The target is a DUF2059 domain-containing protein from Flavobacterium.

Target sequence: MRKLILTFALVLVANMGMAQANDTFKKDVMKMIEVTGSANQMKVAKDQILKMVPKEKQAAFLVEFDATLPALYDKMAELFMQEYTQEDVKAILKFYESPIGKKMSQKSGVIAEKSMTLGQEWAMGLQGMMMKYMQ

Starting minibinder: SPFPVVSDEELRQLERDLEVAEAAFEEEERKFRRVLRERREEGEESGEPGAREAAAIEAIIYWNQAFAFLLGIAITILELRLNIEYNRQARAQ

All structures and binding effects here come from computation rather than measurement.

## Positions 64, 76 and 80

Q: The binder changes N to D at position 64, T to D at 76 and L to F at 80. N64 hydrogen-bonds to the target's T36, S38 and Q41, T76 touches its A123 and M124, and L80 grazes its Q127. Is this variant predicted to strengthen or weaken binding?

A: Predicted to weaken it sharply. The binder shifts, D64 touches only target G37, and D76 and F80 have no steady partners. Burying new charges may be too costly. The starting design remains the incumbent, our best so far.

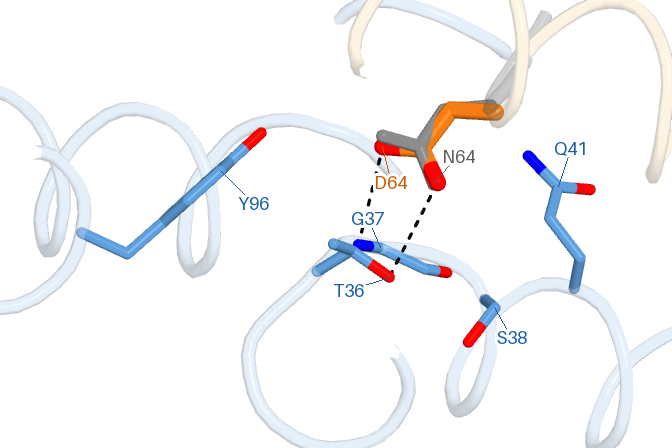
N to D at position 64 near target T36, S38 and Q41, with the old side chain gray, the new orange and the target blue. These views use one predicted model apiece and draw its polar contacts as dashes; the text goes by what most predictions agree on, which may be fewer bonds.

## Positions 28 and 78

Q: E28 rests on the target's W122, and L78 on its L4, I49 and M52. Is changing E to Q at position 28 and L to F at 78 predicted to be enhancing, neutral or detrimental for affinity?

A: Enhancing, so this becomes the incumbent. Both keep their partners, and F78 adds target F61. The ring may fill that greasy patch better, though either change could be responsible.

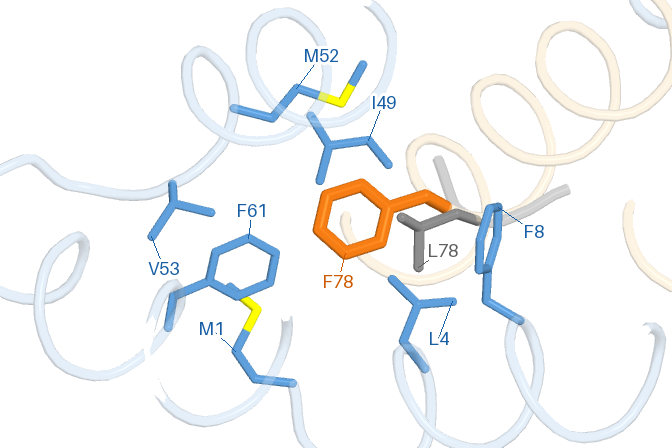
L to F at position 78, with target L4, I49, M52 and F61.

## Position 68

Q: A68 touches the target's A112. Which way, if any, would A to F at position 68 move predicted binding?

A: Downward. F68 adds target Q41 and M116, but the binder's F25, L36 and W63 lose contacts, suggesting that the ring disturbs the fit in this design.

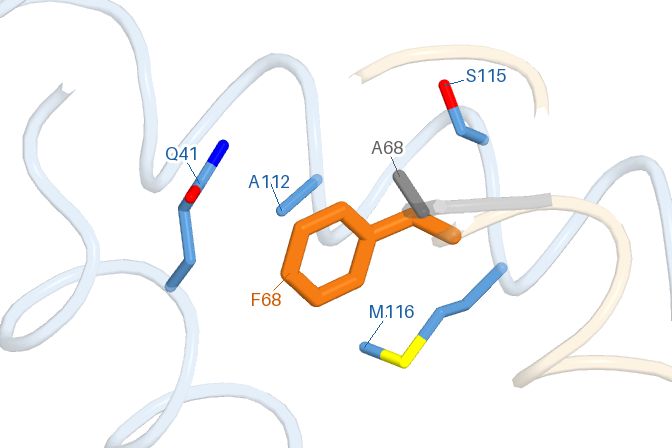
A to F at position 68, with target Q41, A112 and M116.

## Positions 33, 68 and 77

Q: R33 touches the target's L79, A68 meets its A112, and I77 has no steady partner. For predicted binding, is R to F at position 33, A to Y at 68 and I to F at 77 an upgrade or a downgrade?

A: A large downgrade. Y68 adds target Q41 and M116, but neither phenylalanine finds a lasting contact. The binder's L36 and N64 lose hydrogen bonds, perhaps because the added bulk unsettles it.

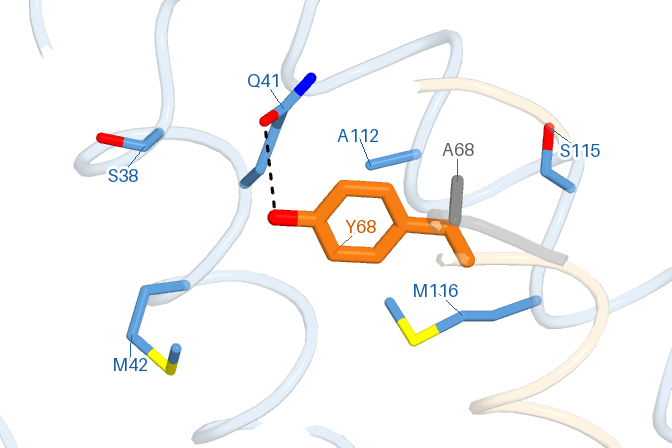
A to Y at position 68, with target Q41, A112 and M116.

## Positions 64 and 79

Q: N64 hydrogen-bonds to the target's T36 and Q41, and E79 lies against its M52. Should N to D at position 64 with E to Y at 79 strengthen or weaken predicted binding?

A: Weaken it. Y79 keeps target M52, but D64 loses the bond to T36's backbone. Aspartate lacks asparagine's side-chain hydrogen-bond donor, which may explain the decline.

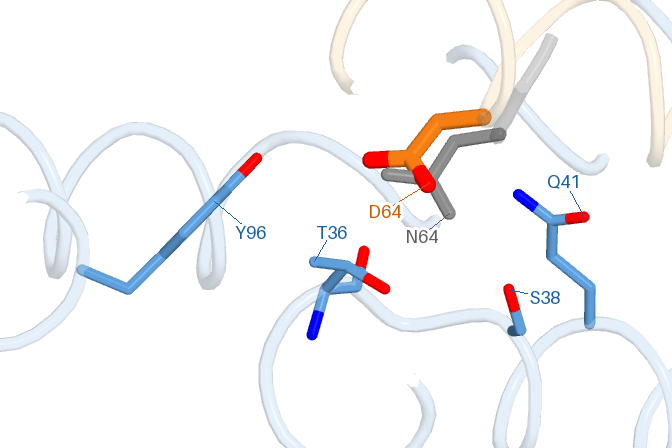
N to D at position 64, with target T36, S38 and Q41.

## Positions 60, 68 and 78

Q: I60 sits among the target's M32, T36, F80 and I92, A68 touches its A112, and F78 meets its L4, I49, M52 and F61. How would you classify the predicted effect of I to W at position 60, A to F at 68 and F to L at 78?

A: Enhancing, and all three carry forward. W60 adds target I33 and Y96 and hydrogen-bonds to T36. F68 adds Q41, M42 and M116, while L78 keeps only M52. Tryptophan plausibly fills a roomy hydrophobic pocket. F68 was unfavorable alone, so its company seems to matter.

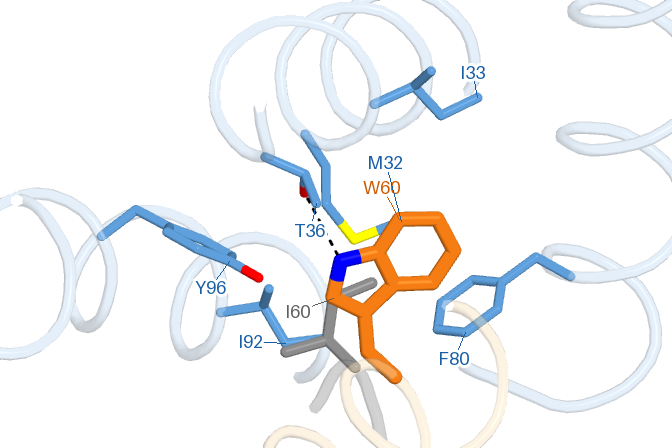
I to W at position 60, with target M32, I33, T36, F80, I92 and Y96.

## Positions 52, 56 and 64

Q: R52 forms a salt bridge with the target's D88, A56 touches its Y84 and D88, and N64 hydrogen-bonds to its Q41. Where would R to Q at position 52, A to M at 56 and N to R at 64 send predicted binding?

A: Steeply downward. M56 adds target I92 and R64 adds a bond to T36, but the salt bridge disappears. Neighboring contacts fade too, hinting that methionine crowds a tight spot.

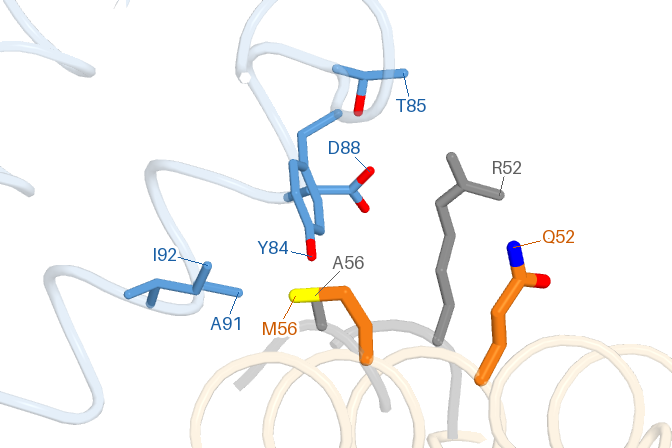
A to M at position 56 and R to Q at 52, with target Y84, D88 and I92.

## Positions 61, 69 and 82

Q: I61 touches the target's F95 and M104, F69 covers its L118, G119 and W122, and L82 brushes its M52. Is I to V at position 61, F to L at 69 and L to F at 82 a predicted upgrade or downgrade?

A: A downgrade. F82 settles against target M52, but V61 loses F95 and L69 loses W122. The smaller side chains probably cannot reach those rings.

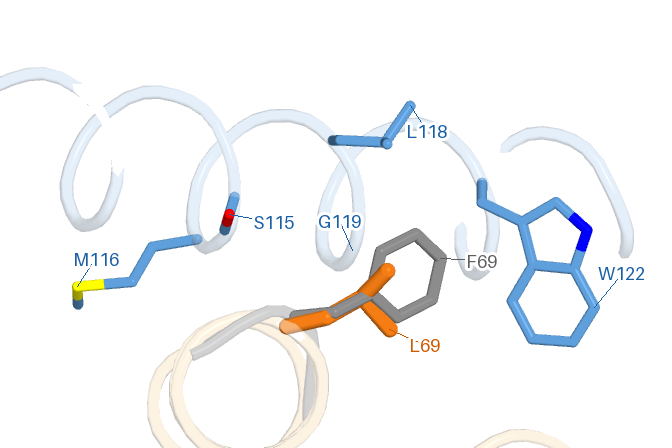
F to L at position 69, with target L118, G119 and W122.

## Positions 52 and 68

Q: R52 pairs with the target's D88, and F68 contacts its Q41, M42, A112 and M116. Is R to A at position 52 with F to A at 68 expected to strengthen or weaken binding?

A: Expected to weaken it. The salt bridge goes, and A68 holds only target A112. Either loss could account for the result.

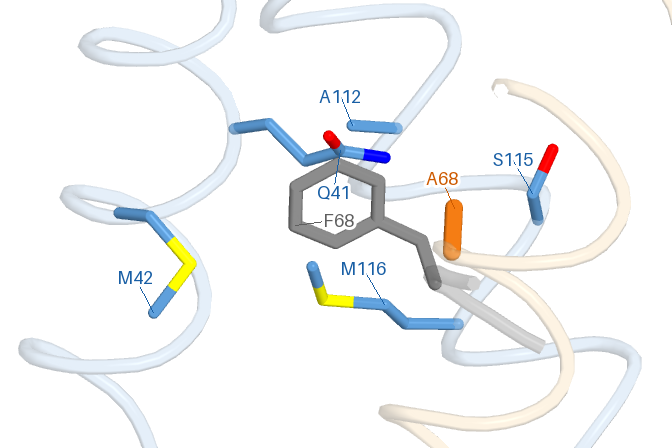
F to A at position 68, with target Q41, M42, A112 and M116.

## Position 21

Q: A21 has no steady contact with the target. Is A to H at position 21 enhancing, neutral or detrimental for modelled affinity?

A: Enhancing, giving a new incumbent. H21 reaches target A123 and Q127, and the binder's L36 and R37 gain contacts at target Y84 and E83. Histidine's compact polar ring likely bridges a gap alanine leaves open.

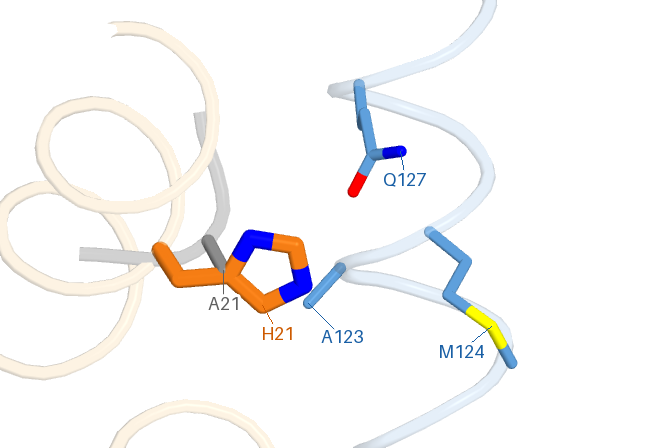
A to H at position 21, with target A123, M124 and Q127.

## Positions 24, 40 and 72

Q: A24 touches the target's W122, R40 bonds to its E83 and Y84, and G72's backbone bonds to its Q120. In what direction would A to W at position 24, R to W at 40 and G to Q at 72 move predicted binding?

A: Downward. W24 trades target W122 for M116, G119, Q120 and A123. W40 loses the E83 salt bridge, and Q72 turns to Q48, A112 and M116. The binder shifts, probably to accommodate the bulk.

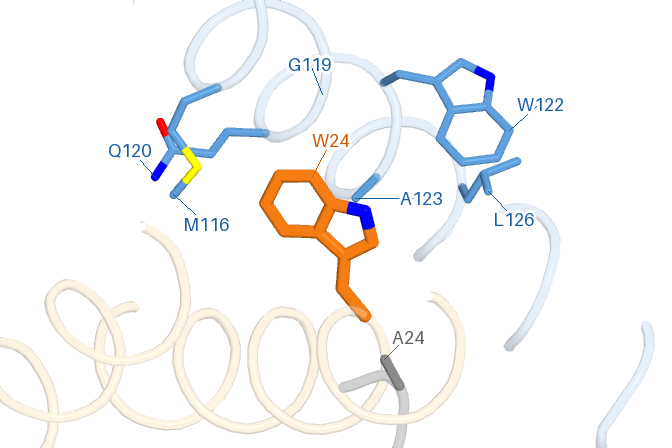
A to W at position 24, with target M116, G119, Q120, W122 and A123.

## Position 73

Q: I73 rests on the target's G119, W122 and A123. For predicted binding, is I to V at position 73 an upgrade or a downgrade?

A: Neither; it is a sideways move, and I73 stays. V73 loses target A123 but keeps the other partners, apparently enough for this patch.

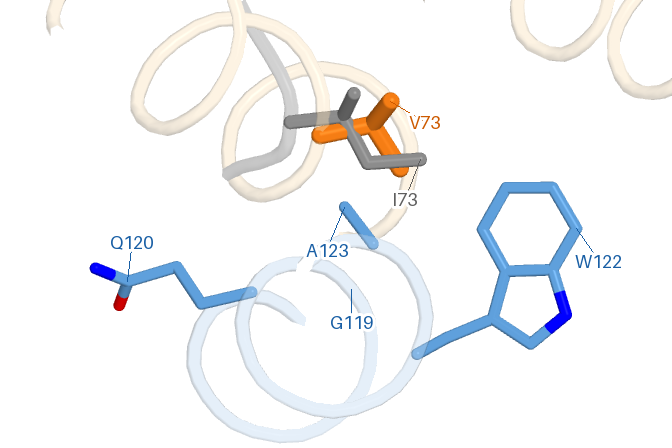
I to V at position 73, with target G119, W122 and A123.

## Positions 24 and 32

Q: A24 meets the target's W122, while F32 has no steady partner. Is A to L at position 24 with F to K at 32 predicted to strengthen or weaken binding?

A: Predicted to weaken it. L24 adds target A123 and L126, though the binder's V20 loses L126, and K32 finds no partner. The contacts offer no clear explanation.

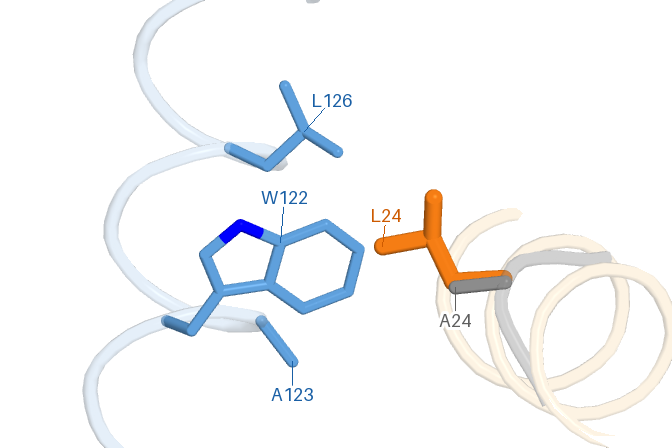
A to L at position 24, with target W122, A123 and L126.

## Positions 72 and 75

Q: G72's backbone bonds to the target's Q120, and I75 touches its I49. How would you classify G to Y at position 72 with I to F at 75 for predicted affinity?

A: Strongly detrimental. Both rings find new partners, including target A45 and Q48, but the binder shifts and its D17 and H21 lose packing against target Q127. Glycine probably permits a close approach that tyrosine blocks.

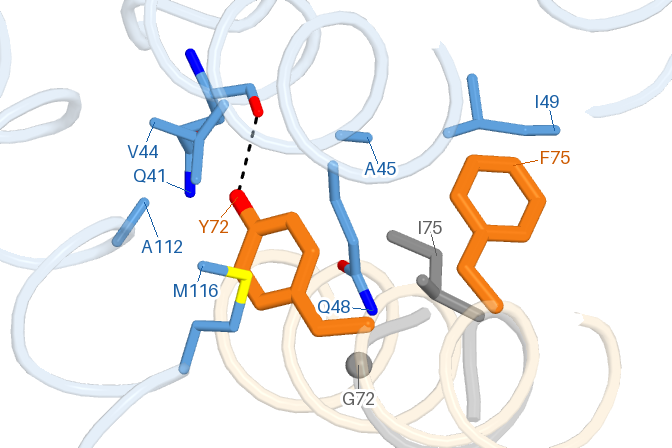
G to Y at position 72 and I to F at 75, with target Q41, A45, Q48 and I49.

## Positions 13, 21 and 28

Q: Q13 touches the target's M131, H21 its A123 and Q127, and Q28 its W122. Which way would Q to F at position 13, H to W at 21 and Q to L at 28 move predicted binding?

A: Far downward. F13 and L28 keep their partners, while W21 adds target Q120 and M124 and hydrogen-bonds to Q127. The binder's V20, R37 and R40 lose contacts, but the size of the drop is hard to explain.

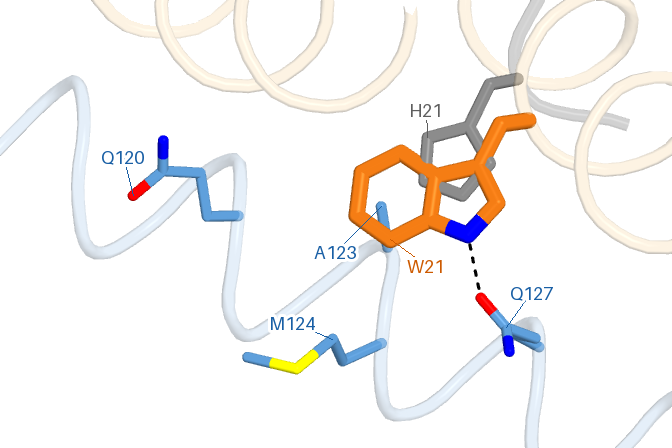
H to W at position 21, with target Q120, A123, M124 and Q127.

## Positions 21 and 60

Q: H21 meets the target's A123 and Q127, and W60 fills its pocket around M32, I33, F80 and I92. Is H to A at position 21 with W to A at 60 a predicted upgrade or downgrade?

A: A major downgrade. A21 loses its partners, and A60 only skims target Y84 and I92. Emptying the pocket likely compounds the loss of histidine.

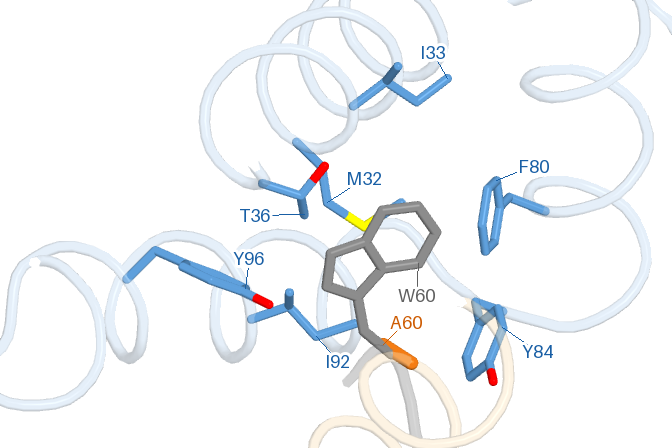
W to A at position 60, with target M32, I33, F80, Y84 and I92.

## Positions 24, 73 and 78

Q: A24 touches the target's W122, I73 its G119, W122 and A123, and L78 its M52. Should A to G at position 24, I to L at 73 and L to Y at 78 strengthen or weaken predicted binding?

A: Weaken it. G24 barely reaches target W122, L73 loses G119, and Y78 swaps M52 for L4. Glycine may also destabilize the binder's first helix.

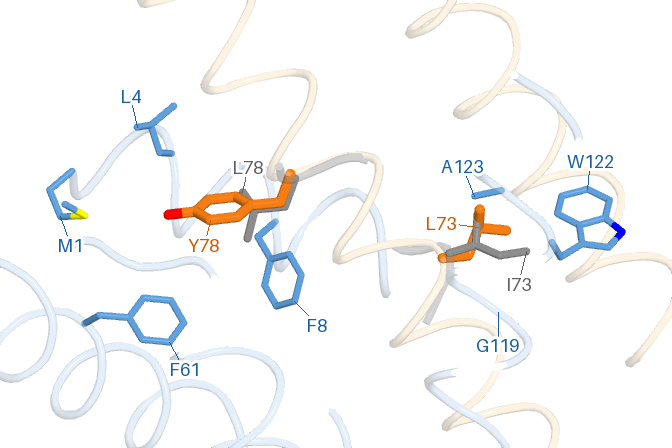
I to L at position 73 and L to Y at 78, with target L4, G119, W122 and A123.

## What the target wants

The best design carries H21, Q28, W60 and F68, and is predicted to bind far better than the start: SPFPVVSDEELRQLERDLEVHEAAFEEQERKFRRVLRERREEGEESGEPGAREAAAIEAWIYWNQAFFFLLGIAITILELRLNIEYNRQARAQ

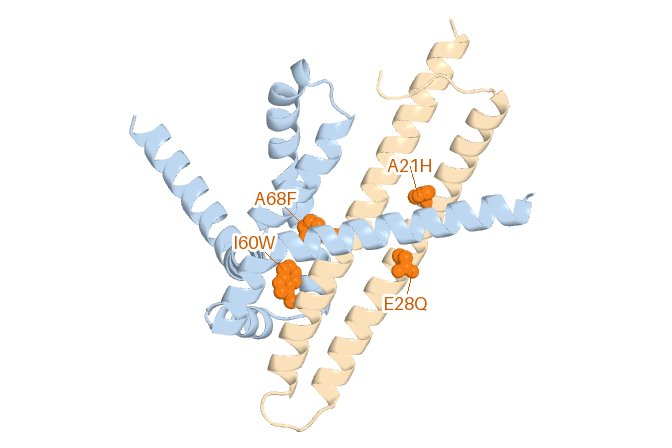
The final complex, with the target pale blue, the binder pale orange and changed side chains as orange spheres.

The predictions favor a hydrophobic core on the binder's second helix: W60 in the pocket around target M32, I33, F80 and I92, F69 against target W122, and isoleucine or valine at 73. F68 fits near target M116 in the design carrying W60, but was unfavorable when introduced alone.

They also favor polar support: H21 beside target Q127, N64 bonding to target Q41, and R40 and R52 pairing with target E83 and D88. Of these, only H21 was tested alone.

Variants with bulk at binder positions 24, 56 or 72, a charge at 64, or a missing salt bridge all fare worse in the predictions, though always alongside other changes. Extra contacts are a poor guide when they come with a shift of the whole binder.